The starting design is a 118-residue nanobody that sits against a mostly helical face of its target, an HPt domain-containing protein from Flavobacteriaceae. Every structure and binding outcome here is a prediction drawn from a modeled interface, with nothing measured.

Target sequence: MEKPNLNYINNLSGNDDAFRGKIINTLKKELPKEVKEYYDQIEKGYFTEAAQIIHKIKHKIGIMGMEKSYYLTEEFERNLKNQSADSNAELKVEFNKILSTMQDFVDSL

Starting binder: ELQLVESGGGLVQAGGSLTVSCAASGRIFEKFDMGWSRQAPGKERELVAVIAPDISTLYADTVKGRFTISRDNAKNTLYLQMNSLKPEDTAMYYCAAAELFGTKFKYWGQGTQVTVSG

In silico complex, binder last:
């Protein structure tokens, strides 16, 4: 299982602890809302709307250093934009695992 | 290689406004997290604002409400609109970029001087 980390965020903020804290607080604030919206859109079959939310989550995956998860998410986003409903079961299961991992990590910060 | 060139600095009176720009060339601009940092004489460089590829923004408390960061991906240009300027905003302003998963962590410009008098 790919593990999240703060390396990118620390490099971006440098020794500016206040700004580093702002980035982390934004993750804590936005991620639960985006995850909830993703599940709502996917449950309703709104695949284009789900892909838009996945786009935002994908950037958060990237800044938490999860490179393999980032490219898996990119493939999932692309498939949903192409209206490939029901054909994405494996990517959907893997994406759910990525979301759970992200939420656990962000909650522990 | 990404190259960043700042412009638009100058002298402005307290309470005034100024926009600084950063032109990017070389690599695909739209995939970078972009930001402005500033350094006043004798002080450490501080991060002022960051803008993500998805247009999400974050600001330092010292500038929030007064400064607006924006990007124009078609022109490969980053902007910082500075309003209600104060003498303590006097600094060299640097454009910066960061790439996810790259071996280099940040690209920097040469800086543009903003001086707020009065």
């Amino acid at each position: 299982m790919e593990k999240p980390n703060l390396n990118y965020i620390n490099n971006l903020s440098g020794n500016d602890d206040a700004f580093r804290g702002k980035i982390i607080n934004t993750l804590k604030k936005e991620l639960p809302k985006e995850v909830k919206e993703y599940y709502d859109q996917i449950e309703k079959g709104y695949f284009t709307e789900a892909a838009q939310i996945i786009h935002k989550i994908k950037h958060k995956i990237g800044i938490m250093g999860m490179e393999k998860s980032y490219y898996l998410t990119e493939e999932f986003e692309r498939n949903l934009k192409n209206q490939s409903a029901d054909s994405n079961a494996e990517l959907k299961v893997e994406f759910n695992k990525i979301l759970s991992t992200m939420q656990d990590f962000v909650d522990s910060l | 290689e990404l190259q960043l060139v700042e412009s638009g600095g100058g002298l402005v009176q307290a309470g005034g406004s100024l926009t600084v720009s950063c032109a990017a060339s070389g690599r695909i601009f739209e995939k970078f997290d972009m930001g402005w940092s500033r350094q006043a004489p004798g002080k450490e460089r501080e991060l002022v604002a960051v803008i993500a590829p998805d247009i999400s923004t974050l600001y330092a408390d010292t500038v929030k409400g007064r400064f607006t960061i924006s990007r124009d991906n078609a022109k490969n240009t980053l902007y910082l609109q500075m309003n209600s300027l104060k003498p303590e905003d006097t600094a060299m302003y640097y454009c910066a970029a960061a790439e996810l998963f790259g071996t280099k962590f940040k690209y920097w410009g040469q800086g543009t001087q903003v001086t707020v008098s009065g």

Residues are numbered sequentially along each chain, not by an antibody scheme.

In the binder's CDR3, L100 lies against target Y8, G62, I63 and Y70, with F101 alongside. CDR1 residue D33 hydrogen-bonds to target Y8 and H59. Binder L47, V50, L58 and A60 gather around target F19, and binder D61 forms a salt bridge with target K22. Each trial mutates the parent, meaning the best design so far.

## Trial 1: D33W

Does the D33W variant, altered in CDR1, still hold onto the target as well as the parent?

Prediction: No, it holds on less well. Tryptophan rests against target Y8, L12 and I63 but gives up aspartate's hydrogen bonds to Y8 and H59. Binder A98 and L100 also lose touch with target Y8. New hydrogen bonds elsewhere apparently do not compensate.

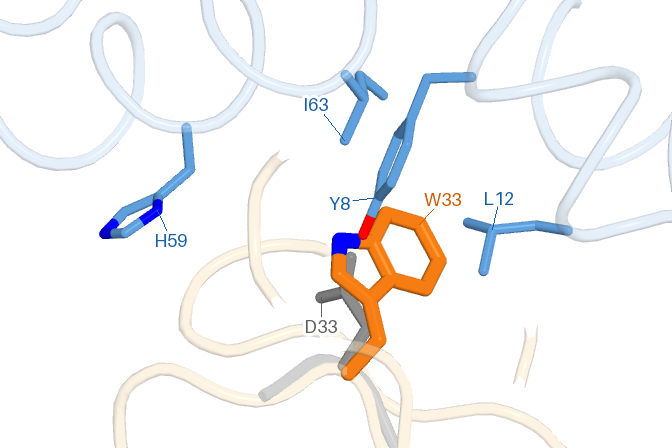
D33W beside target Y8, L12, H59 and I63, with the old side chain gray, the new one orange and target residues blue. Dashes in these pictures mark polar contacts in a single prediction; the text goes by what most predictions agree on, which may be fewer bonds.

## Trial 2: L100V

What happens to affinity when L100V is introduced into CDR3?

Prediction: Affinity falls sharply. Leucine spans target Y8, G62, I63 and Y70, whereas the valine variant cannot be placed reliably. Valine is shorter and branches nearer the backbone, so it may fail to fill this site.

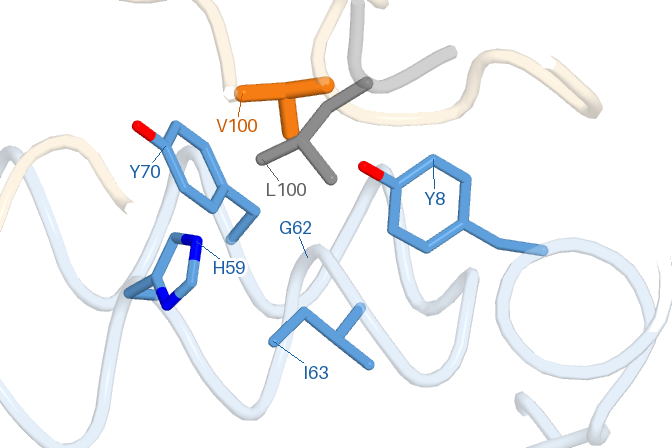
L100V among target Y8, H59, G62, I63 and Y70.

## Trial 3: D54E

Does D54E, in CDR2, improve binding?

Prediction: Yes. Aspartate only grazes target K56, while glutamate settles against both H55 and K56, probably because its extra methylene extends its reach. Nearby, binder I55 gains contact with target K60 and I63, and the backbone of binder S56 hydrogen-bonds to target E30. This variant becomes the parent.

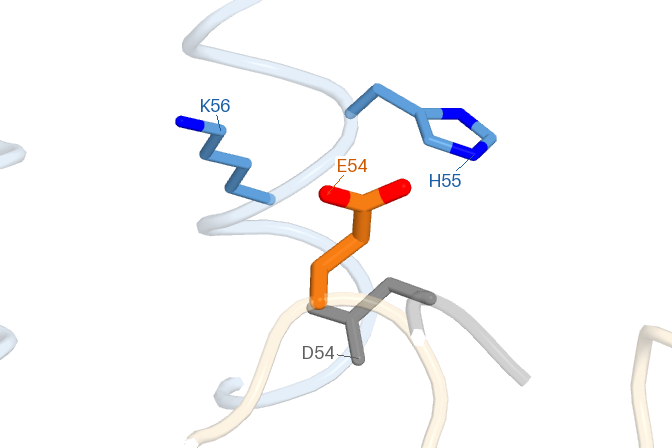
D54E beside target H55 and K56.

## Trial 4: D33W

With E54 in place, does the D33W variant hold on as well as the parent?

Prediction: No, its hold weakens. The ring touches target Y8, L12, I23 and I63, but aspartate's hydrogen bonds are again lost, as are the contacts of binder A98 and L100 with target Y8. Added nonpolar surface seems a poor exchange for that arrangement.

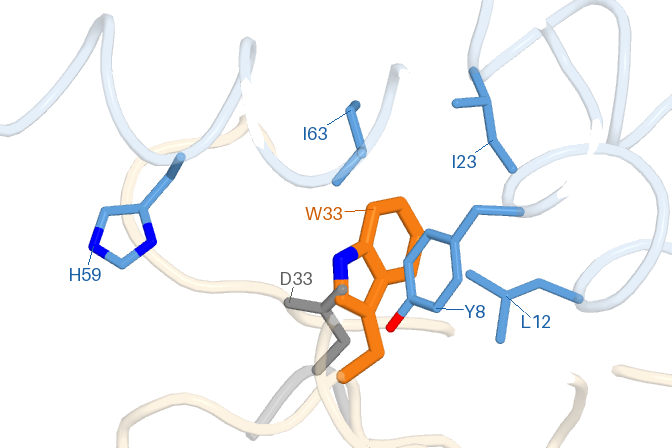
D33W with target Y8, L12, I23, H59 and I63.

## Trial 5: A98V

How does affinity respond to A98V in CDR3?

Prediction: Affinity holds about steady. Valine keeps alanine's contact with target Y8 and adds L12, which binder K106 also picks up. However, binder F105 leaves target L12 and binder F101 leaves target G65. Gains and losses may cancel, and the parent keeps A98.

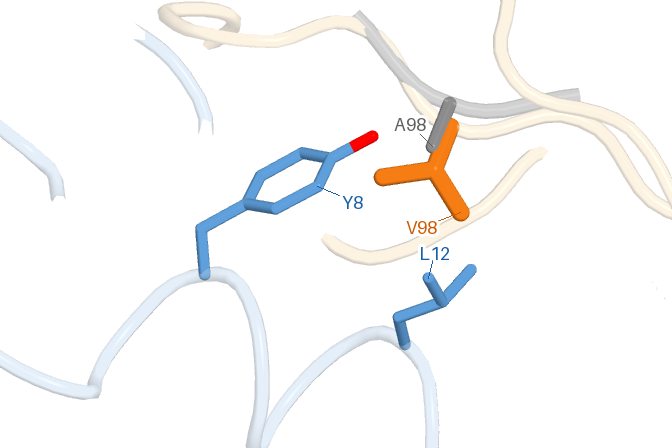
A98V beside target Y8 and L12.

## Trial 6: L100P

Does L100P improve binding?

Prediction: No, it makes binding much worse. The parent's leucine touches target Y8, H59, G62, I63 and Y70, and with proline no dependable pose emerges. Proline has less reach and restricts the backbone, either of which could unsettle CDR3.

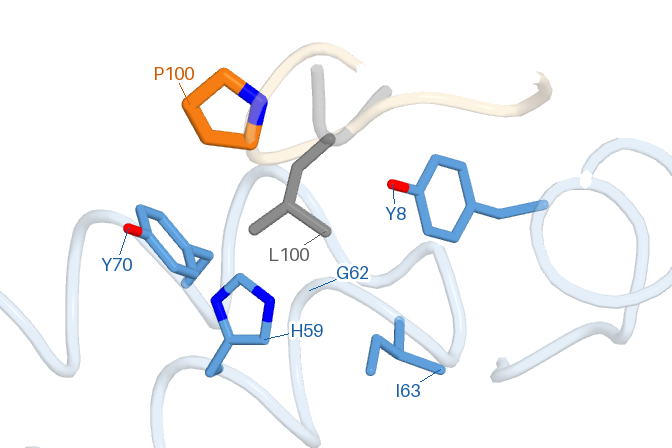
L100P laid onto the parent's pose, near target Y8, H59, G62, I63 and Y70.

## Trial 7: A52H

Does the A52H variant, altered in CDR2, keep its hold on the target?

Prediction: It holds on less well. Alanine just brushes target H59, and the larger histidine manages only glancing contact with L12 and H59. Binder I55 gains contact with target H59, but the contacts do not explain the decline.

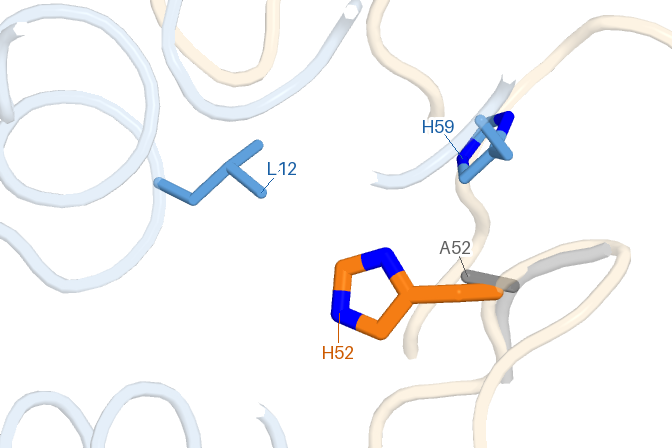
A52H near target L12 and H59.

## Trial 8: S56F

What happens to affinity when S56F is introduced into CDR2?

Prediction: Affinity falls. Serine hydrogen-bonds to target E30 through both backbone and side chain. Phenylalanine loses both bonds and lies against target I23, T26 and I63, while binder E54 parts from target K56. A small hydroxyl group seems the better neighbor for the target's carboxylate.

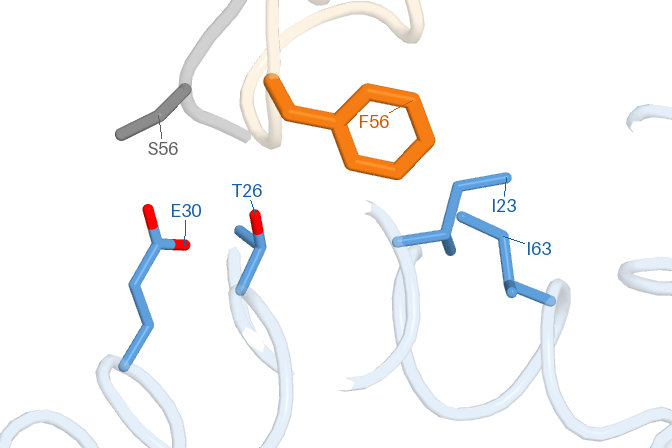
S56F with target I23, T26, E30 and I63.

## Trial 9: L100Y

Does L100Y strengthen binding?

Prediction: No, it weakens binding greatly. Tyrosine touches the same target residues as leucine and even hydrogen-bonds to H59. Meanwhile, binder D33 loses its own bond to that histidine, and binder F105 leaves target L12. The larger, more polar side chain may compete with D33, though the contacts hardly account for so steep a drop.

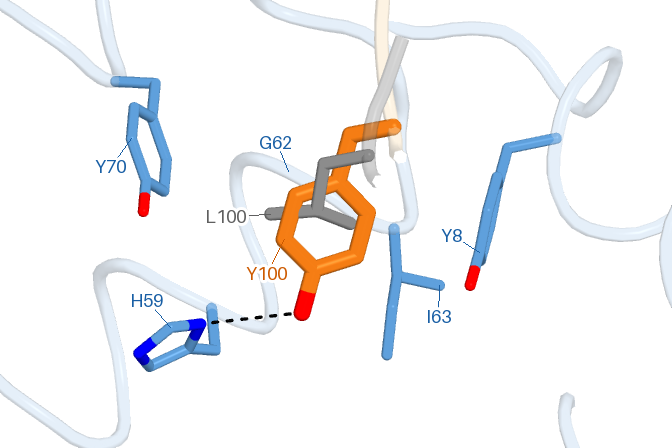
L100Y among target Y8, H59, G62, I63 and Y70.

## Trial 10: Y59P

Does a binder carrying Y59P in CDR2 hold on as well as the parent?

Prediction: No, it holds on far less well. Tyrosine only skims target F19 and K22, yet the variant has no trustworthy pose. Proline removes a backbone hydrogen-bond donor and may distort the strand that presents binder L58, A60 and D61.

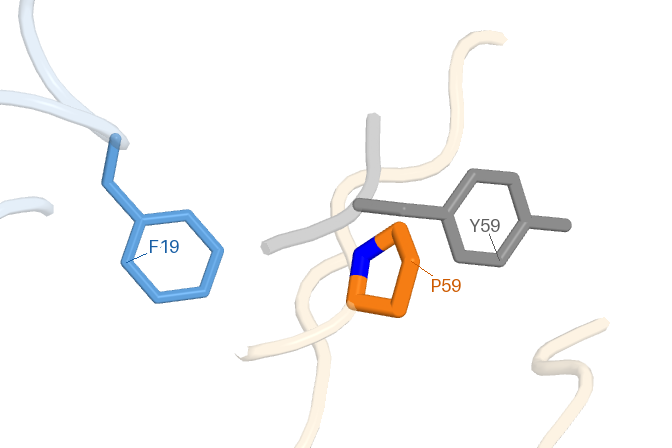
Y59P near target F19.

## Trial 11: L100S

What does L100S do to affinity?

Prediction: Affinity drops steeply. The variant cannot be positioned with confidence, so its contacts are unknown. Serine is probably too small and polar to replace leucine between target Y8, I63 and Y70.

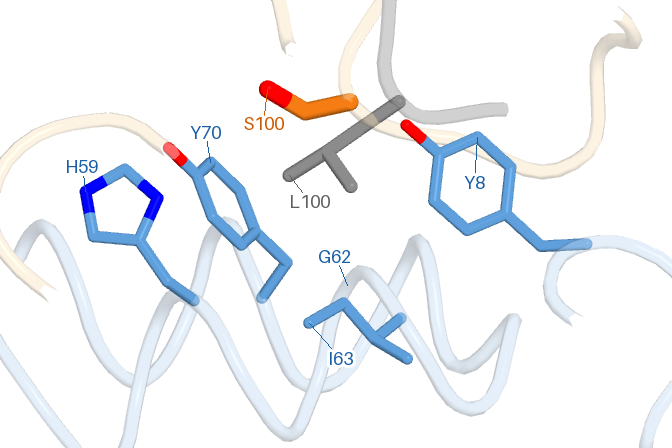
L100S with target Y8, H59, G62, I63 and Y70.

## Trial 12: L58I

Does L58I, in CDR2, improve binding?

Prediction: Yes. Both isomers lie against target F19, K22 and I23, so no new partner explains the gain. Isoleucine's branching may fit this helix better, or suit the binder's strand. L58I joins D54E in the parent.

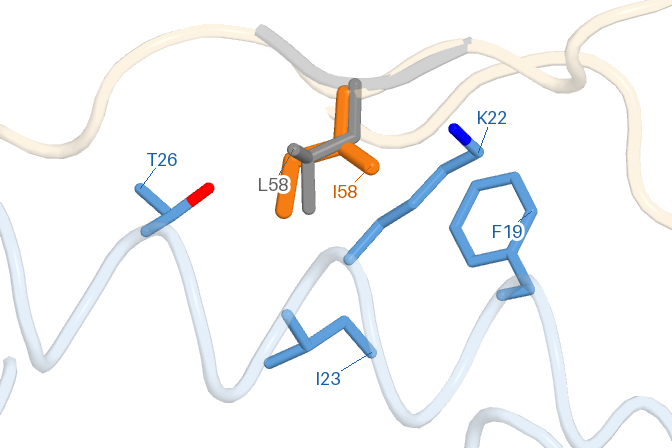
L58I beside target F19, K22, I23 and T26.

## Trial 13: D33Y

Does the D33Y variant hold onto the target as well as the parent?

Prediction: No, its hold is much weaker. Tyrosine meets target Y8 and I63 without aspartate's hydrogen bonds to Y8 and H59. Binder A98 and L100 lose target Y8, and L100 also loses target H59. Despite some new contacts elsewhere, a ring here again appears to crowd CDR3.

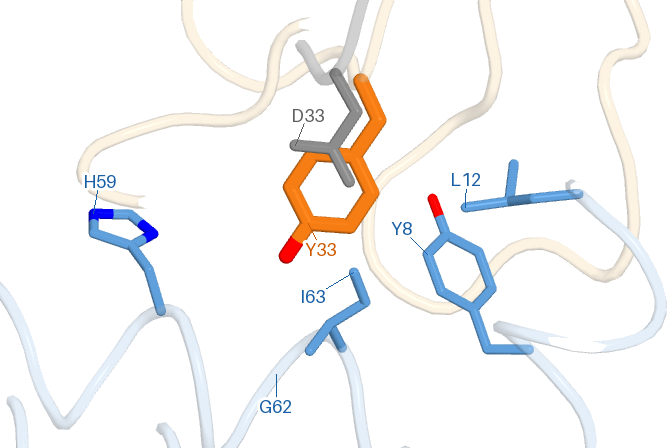
D33Y with target Y8, L12, H59, G62 and I63.

## Trial 14: F105G

What happens to affinity when F105G is introduced into CDR3?

Prediction: Affinity rises. Phenylalanine's contact with target L12 disappears, glycine scarcely reaches target N11, and binder T103 loses a backbone hydrogen bond to that asparagine. In return, the backbones of binder A98 and L47 hydrogen-bond to target Y8 and D16, respectively. Less bulk or more loop flexibility may let the binder seat better. F105G is carried forward.

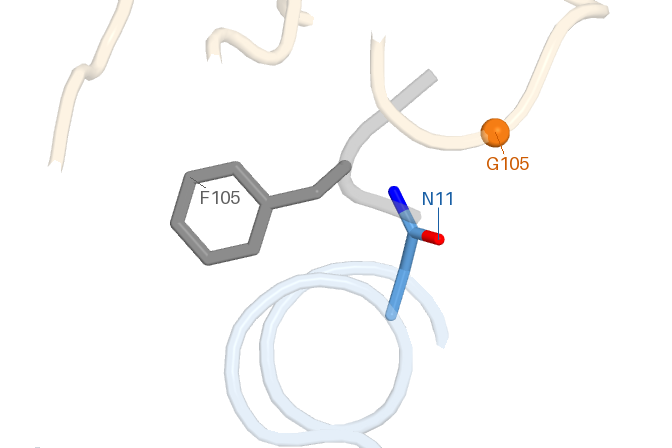
F105G near target N11, with the old binder laid onto the new pose.

## Trial 15: L100P

With G105 in place, does L100P improve binding?

Prediction: No, it makes binding worse. This time proline has a modeled position against target Y8 and G62, but misses leucine's contacts with H59, I63 and Y70. That supports the idea that reach matters here.

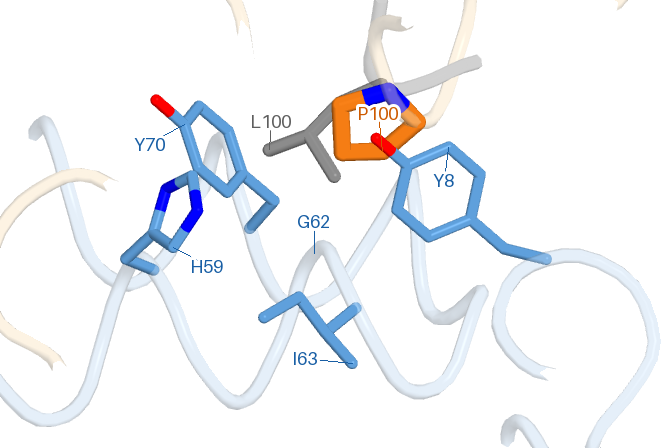
L100P among target Y8, H59, G62, I63 and Y70.

## Trial 16: K106V

Does the K106V variant, altered in CDR3, still hold on as well?

Prediction: Yes, about as well. Lysine lies along target N11 and L12 and hydrogen-bonds to the L12 backbone, while valine hardly reaches either. Those contacts seem to contribute little, and the parent keeps K106.

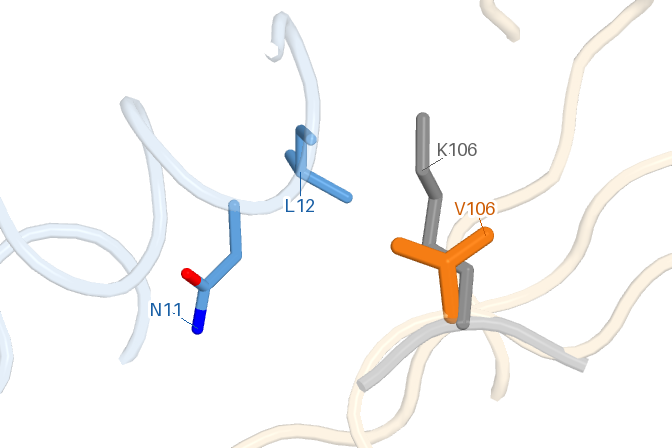
K106V beside target N11 and L12.

## What the target wants

The best design combines D54E, L58I and F105G. It has a confidently modeled interface and is predicted to bind far better than the starting design.

Final binder: ELQLVESGGGLVQAGGSLTVSCAASGRIFEKFDMGWSRQAPGKERELVAVIAPEISTIYADTVKGRFTISRDNAKNTLYLQMNSLKPEDTAMYYCAAAELFGTKGKYWGQGTQVTVSG

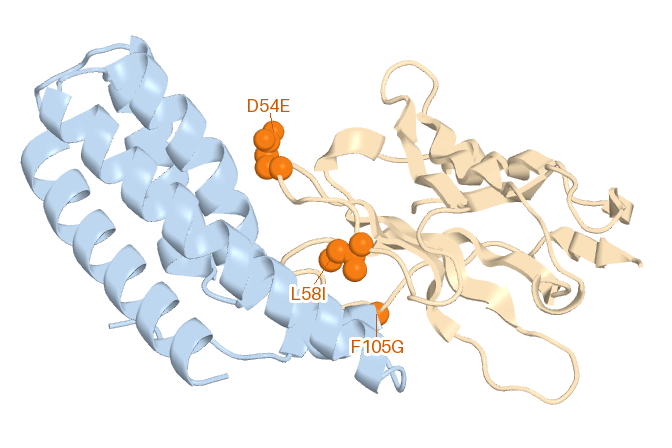
The final complex, with the target pale blue, the binder pale orange and side chains that differ from the start as orange spheres.

At the center, the predictions favor a small hydrogen-bond acceptor, aspartate, at binder position 33 to meet target Y8 and H59, and a medium-sized nonpolar leucine at binder position 100 to span target Y8, H59, G62, I63 and Y70.

In CDR2, they favor the longer acid at 54 against target H55 and K56, serine's hydroxyl at 56 for target E30, and a branched isoleucine at 58 against target F19, K22 and I23. In CDR3, glycine is preferred to phenylalanine at 105, while 98 and 106 each tolerate valine. Binder L47, V50, D61 and F101 also make contact, but their importance is untested.

The predictions disfavor aromatic rings at binder positions 33, 52 and 56, proline at 59, and shorter side chains or tyrosine at 100. Each mutation is best judged across the whole interface, since a side chain can gain contacts while its neighbors lose theirs.